Mutations in a nanobody designed against a winged helix-turn-helix regulator

The target was a winged helix-turn-helix transcriptional regulator from Bacillota.

Target sequence: MQEKFYKQAMLFKAMADANRLLILEYLMDGERCACKILEQLPISQPTLSHHMKILCDCDLVSARKDGKWMHYSINNATFIQLNELLEGYLQKRDTKDDCAI

Starting nanobody, numbered sequentially: EVQLQASGGGFVQPGGSLRLSCAASGYLDDDSIIGWFRQAPGKEREFVSAISLNKRGRTYYADSVKGRFTISRDNSKNTVYLQMNSLRAEDTATYYCAPLDFSISVNRPDDEDYWGQGTQVTVSS

Here is the predicted structure of the unmutated complex.
């Protein structure tokens, strides 16, 4: 039970970085190779690899190898879980006012 | 622990329809999310559709299946359905259903117990 909330916190920590949010924005158009991401961002390859590890380790991003190139895409399943989590907070559960106490 | 079993696959011509079933062996929590995934030979498993089992009943679809596939549920039978219409050759794959869960095991792409055997859908002339 505690591990569920720990995992949720790790997702928010992974998103709490401007470069990682920008990477996610680029991936909204579809799968992209690491080389194309490096063309868009003023960061080094080791810095990109660091960010992609964080995003992949928490399943915000999926990675696949195609020949010698890594390709990255949004993991829809993880974002669906996040969407349901956030909508749950907005839709406060009905608690009956049990005045019978 | 809940086990999910996918069934209802088969052979169909392009433009045809199939309905897949995902049956739970036990109780599904009201805040559960059940997802359909598919994997073609030599490709990675990809997301297809999902449904929330809460009162909102929100549904989700991959862009490639929007307008052709419909996910639904029957809570009295603990079953989720995937109605697949206007099927295309690129829909050929093994289809799996699984819970979407924030647990430590949510990331199990190669876990046979998590994914099960799936159900084969083949769309061919």

All structures and binding effects described here were computed, and none were measured.

With R58F+F102Y+N107Q on the binder, predicted binding fell below that of the starting design, which remained the incumbent. In CDR2, F58 still lay against target E87 but could not form arginine's salt bridge. In CDR3, Y102 reached target K7 while losing K4 and L11, and Q107 gave up a hydrogen bond to target D59. Any of these losses could have been responsible.

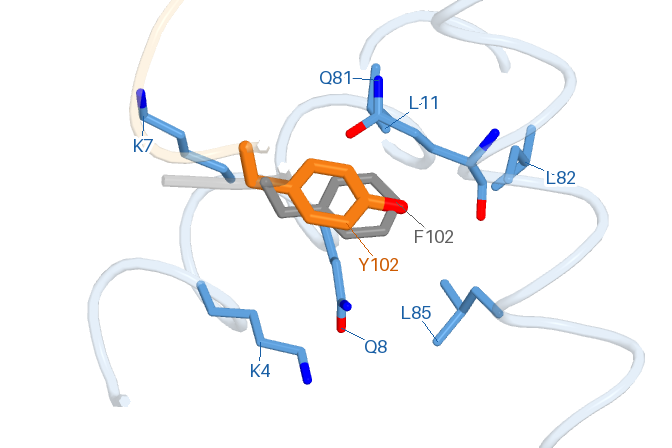
F102Y among target K4, K7, Q8, L11 and Q81, with the old side chain gray, the new one orange and target residues blue. In every panel, a dashed line is a polar contact in that particular model; the text follows the consensus of the predictions, so the two can differ.

The L100F+I104F change in CDR3 seemed to do nothing to predicted binding and was not kept. Like leucine, F100 rested on the helical target residues A77, I80 and Q81, suggesting room for a ring there. Binder I104 had only grazed target E3, and F104 found no lasting partner.

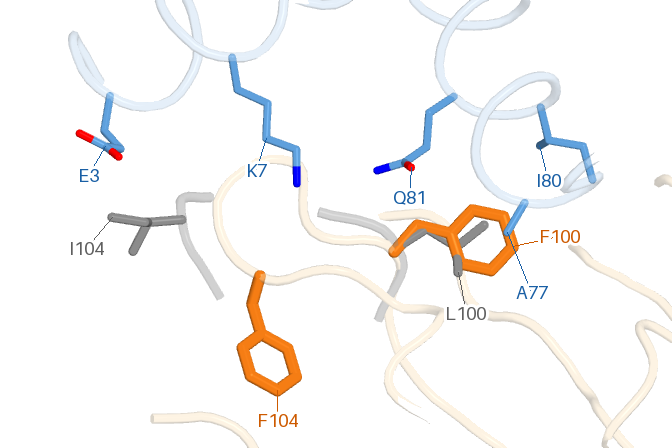
L100F+I104F beside target E3, K7, A77, I80 and Q81.

The F102L+S103L+E112Y mutant, also confined to CDR3, looked like neither a better nor a worse binder than the incumbent in the predictions. The smaller L102 lost target K4, while L103 picked up E3 and K4, perhaps in compensation. Binder position 112 made no persistent contact in either form.

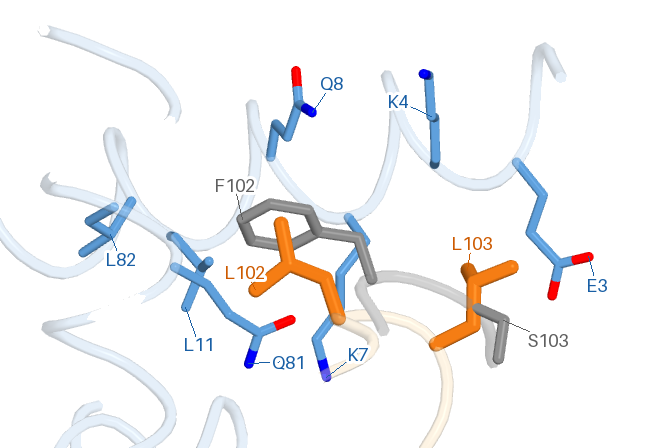
F102L+S103L near target E3, K4, Q8, L11 and Q81.

With N107T, the binder's modelled hold on the target was unchanged. Threonine stayed against D59 in a target loop but lost asparagine's hydrogen bond, which therefore appeared dispensable. The starting design remained the incumbent.

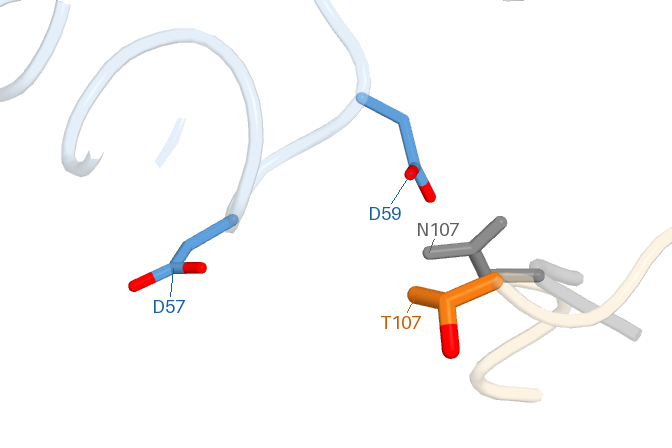
N107T next to target D57 and D59.

With F102W applied, predicted binding was enhanced, and this mutant became the incumbent. Tryptophan retained phenylalanine's contacts with target K4, Q8, L11 and Q81 and added K7 and L82, although the backbone hydrogen bond to Q81 disappeared. The larger indole probably covered more of the surface between the two helices, which offered both leucines and the aliphatic stems of polar side chains.

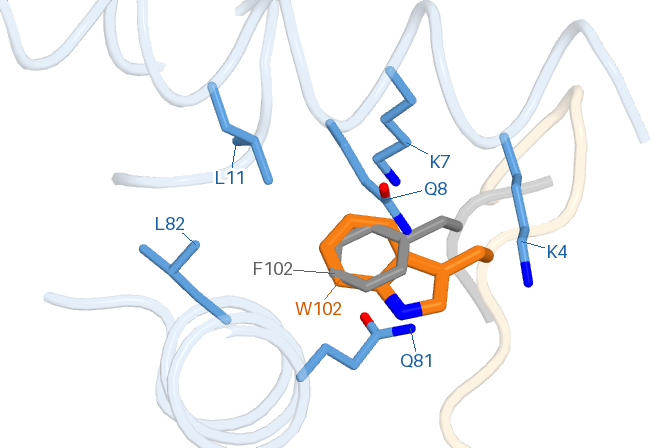
F102W among target K4, K7, Q8, L11, Q81 and L82.

For A50P+N54A+R108N, computed binding was far below that of the incumbent. In CDR2, P50 sat closer against target I80, but A54 lost the hydrogen bond to target E84. Binder position 108 had no stable partner before or after. Binder framework residue Y60 traded its hydrogen bonds to target N83 and E84 for one to N76, and binder R58 lost its salt bridge. Disruption of this polar network was a plausible cause, though no single mutation could be blamed.

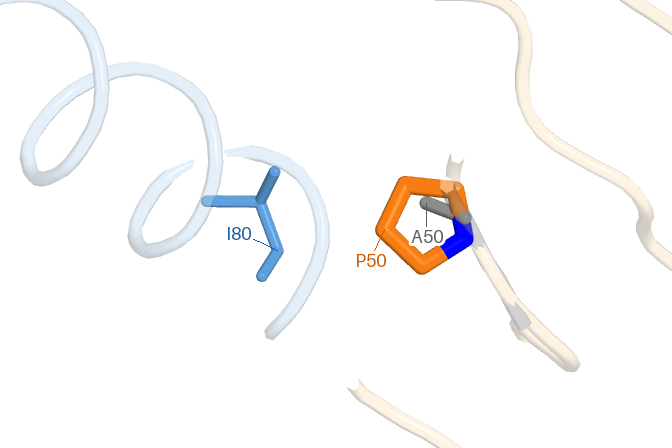
A50P beside target I80.

The L53A+R58S+W102F change seemed to hurt predicted binding severely. Binder position 53, in CDR2, stayed clear of the target, while the short, neutral S58 lost the salt bridge to target E87. F102 lost target K7, although it gained L85 and recovered the backbone bond to Q81, and binder L100 slipped off target I80. Undoing the favorable tryptophan probably explained part of the decline.

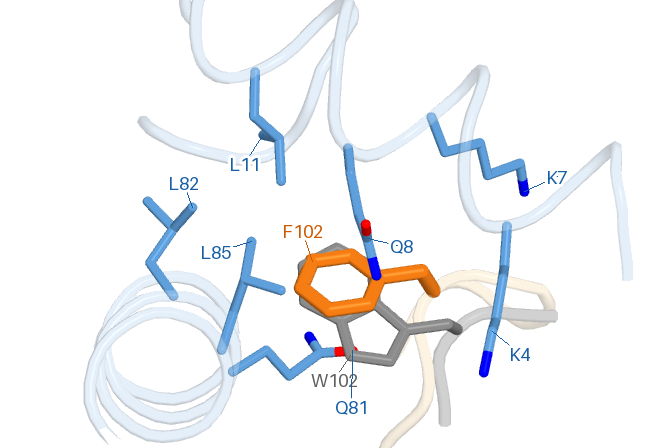
W102F among target K4, K7, Q8, L11, Q81, L82 and L85.

The R58H mutant looked about equal to the incumbent in predicted binding and was not retained. Histidine replaced the salt bridge to target E87 with a hydrogen bond, suggesting that a polar partner was sufficient without a full positive charge.

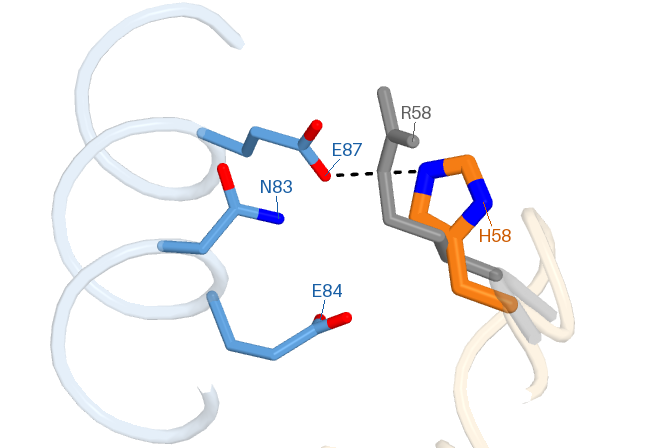
R58H near target N83, E84 and E87.

With I33W, the binder's modelled hold loosened drastically. Isoleucine, in CDR1, had nestled against target I80, Q81 and E84, whereas the mutant could not be placed reliably on the target. The indole was probably too bulky for a position so close to the helix.

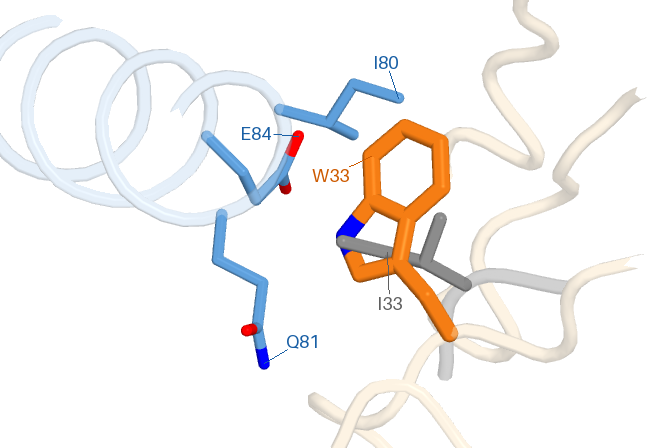
I33W beside target I80, Q81 and E84.

With S103L+N107Y applied, predicted binding was enhanced, and both mutations were carried forward. Neither CDR3 position had maintained a target contact in the incumbent. L103 now lay against target E3 and K4, while Y107 leaned on target N75 and A77 and hydrogen bonded to the backbone of N76 and A77. Binder R108 also gained a bond to the backbone of target D57. The larger side chains apparently extended the interface, but their separate contributions were unresolved.

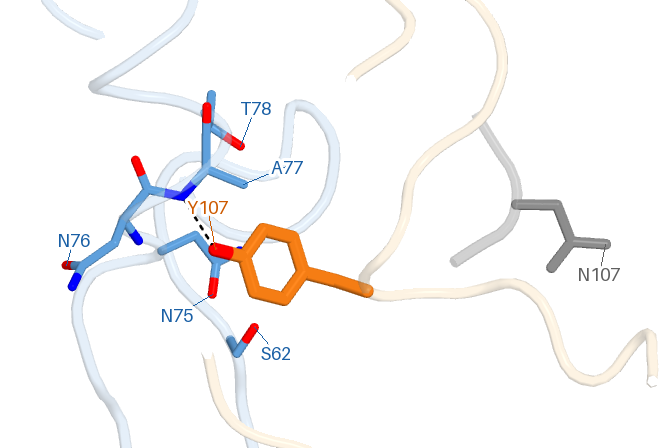
N107Y near target N75, N76 and A77, with the old binder superimposed on the new pose.

L103Y left computed binding level with the incumbent, so leucine stayed. Tyrosine exchanged target E3 and K4 for K7, D57 and C58, bonding to the K7 backbone. Binder W102 and I104 gained backbone bonds to target Q81 and D59, respectively, but binder Y107 lost N75 and its own hydrogen bonds. The gains and losses appeared to cancel.

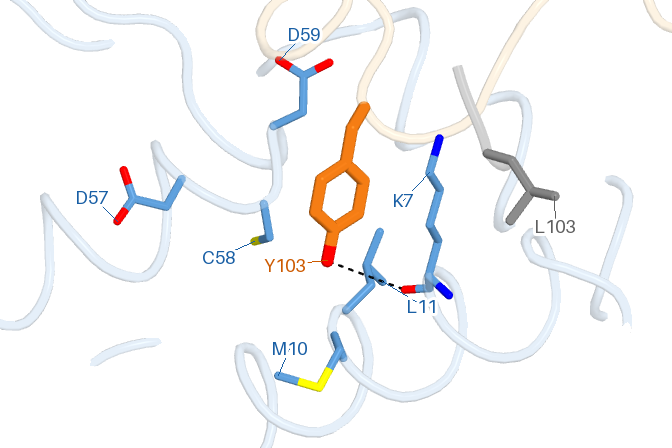
L103Y near target K7, D57 and C58, with the old binder superimposed on the new pose.

The L100G+L103M change seemed to hurt predicted binding greatly. No dependable complex emerged, so the new contacts were unknown. Glycine removed the side chain that had covered target A77, I80 and Q81 and may have made CDR3 more flexible. This was a likelier cause than placing methionine where leucine had met target E3 and K4.

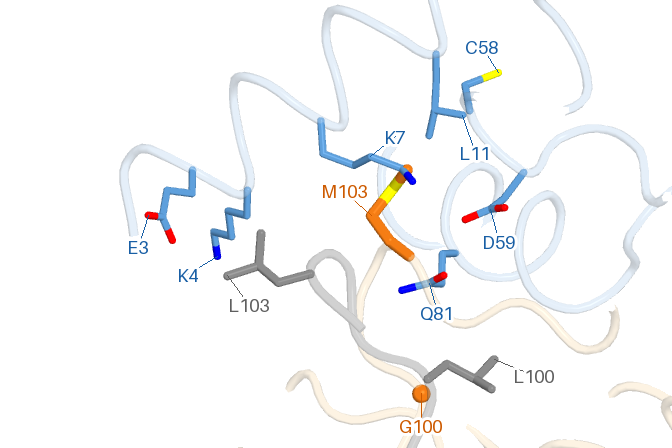
L100G+L103M near target E3, K4 and Q81, with the mutant superimposed on the earlier design's pose.

The A50I+L100S mutant looked like a far worse binder than the incumbent in the predictions, and its position on the target was uncertain. A small, polar serine would cover target A77 and I80 poorly, while isoleucine might have crowded the spot where alanine had just brushed I80.

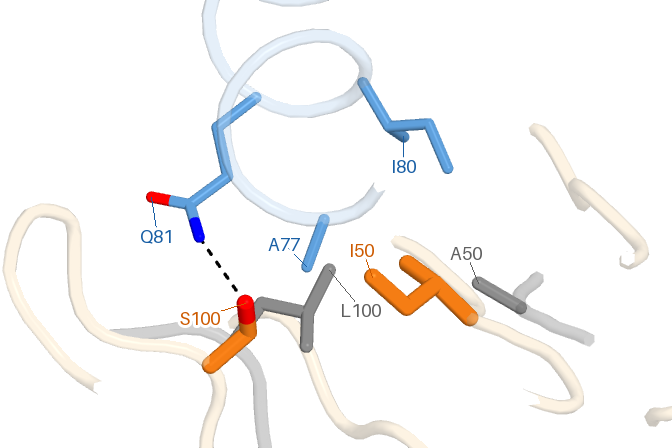
A50I+L100S beside target A77, I80 and Q81.

With S52R+L100M, the modelled hold loosened sharply. In CDR2, R52 replaced serine's hydrogen bond to target E84 with a salt bridge, and M100 kept target A77 and I80 while meeting Q81 through a backbone bond. However, binder N54 lost its bond to E84, and binder I33 lost I80 and Q81. The long arginine may have displaced its neighbors, although methionine's role could not be separated.

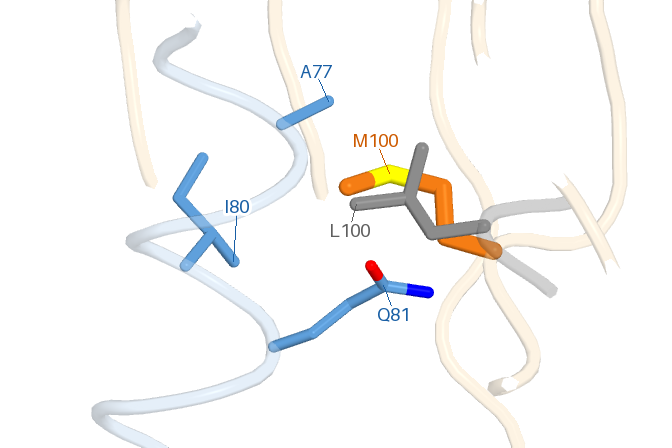
L100M beside target A77, I80 and Q81.

With R58K+L100G applied, predicted binding was greatly reduced, and no trustworthy binding mode was found. Lysine preserved the charge that had paired with target E87, and histidine had been tolerated there. Suspicion therefore fell mainly on glycine, which again removed the cover over target A77, I80 and Q81.

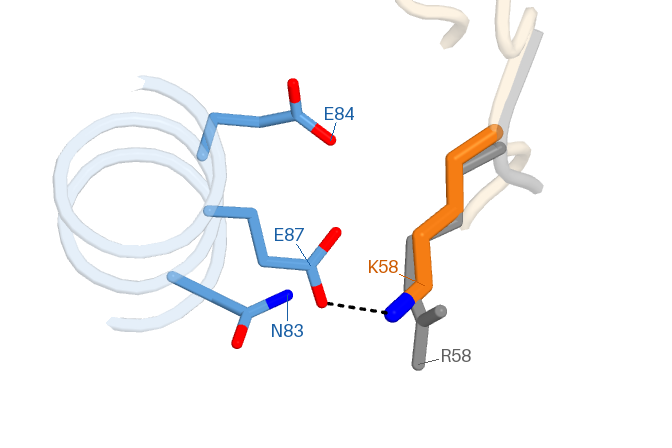
R58K near target N83, E84 and E87.

For S52P+L53M+L100Y, computed binding rose above that of the incumbent, and all three mutations were kept. P52 rested against target E84 in place of serine's hydrogen bond, and M53 remained away from the target. Y100 lost target I80 but kept A77 and Q81, adding a hydrogen bond to the A77 backbone. Elsewhere, binder D31 formed a salt bridge with target K4, binder R56 bonded to the E84 backbone and binder Y107 met D59, while binder I33 lost I80 and E84 and framework F37 lost A77. Tyrosine's combination of a ring and a hydrogen bond donor may have suited the site, but its effect was not isolated.

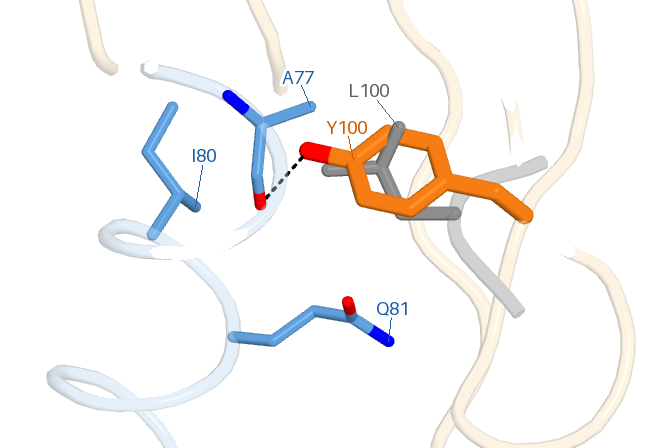
L100Y beside target A77, I80 and Q81.

This mutant was the best overall, carrying S52P+L53M+L100Y+F102W+S103L+N107Y. It had a confidently modelled interface and was predicted to bind far better than the starting design.

Final sequence: EVQLQASGGGFVQPGGSLRLSCAASGYLDDDSIIGWFRQAPGKEREFVSAIPMNKRGRTYYADSVKGRFTISRDNSKNTVYLQMNSLRAEDTATYYCAPYDWLISVYRPDDEDYWGQGTQVTVSS

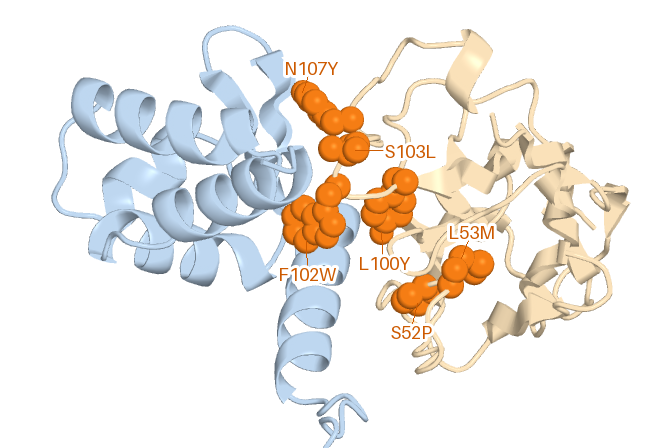
The final complex, with the target pale blue, the binder pale orange and side chains that differ from the start shown as orange spheres.

Overall, the predictions favored a binder that covered the target helix bearing A77, I80, Q81 and E84 and reached across to K4, Q8 and L11. Tryptophan at binder position 102 spanned these helices and was the only mutation to help on its own. Position 100 suited leucine or an aromatic ring against target A77 and Q81, while leucine at 103 and tyrosine at 107 together widened the contact. Binder I33 and framework F47 supplied further nonpolar packing. The acidic patch at target E84 and E87 favored the hydrogen bond donors and positive charge of binder N54, R56 and Y60, with arginine or histidine acceptable at 58. The predictions disfavored tryptophan at binder position 33 and, on the less direct evidence of combined mutations, glycine or serine at 100, arginine at 52 and changes that broke the hydrogen bond network around target E84.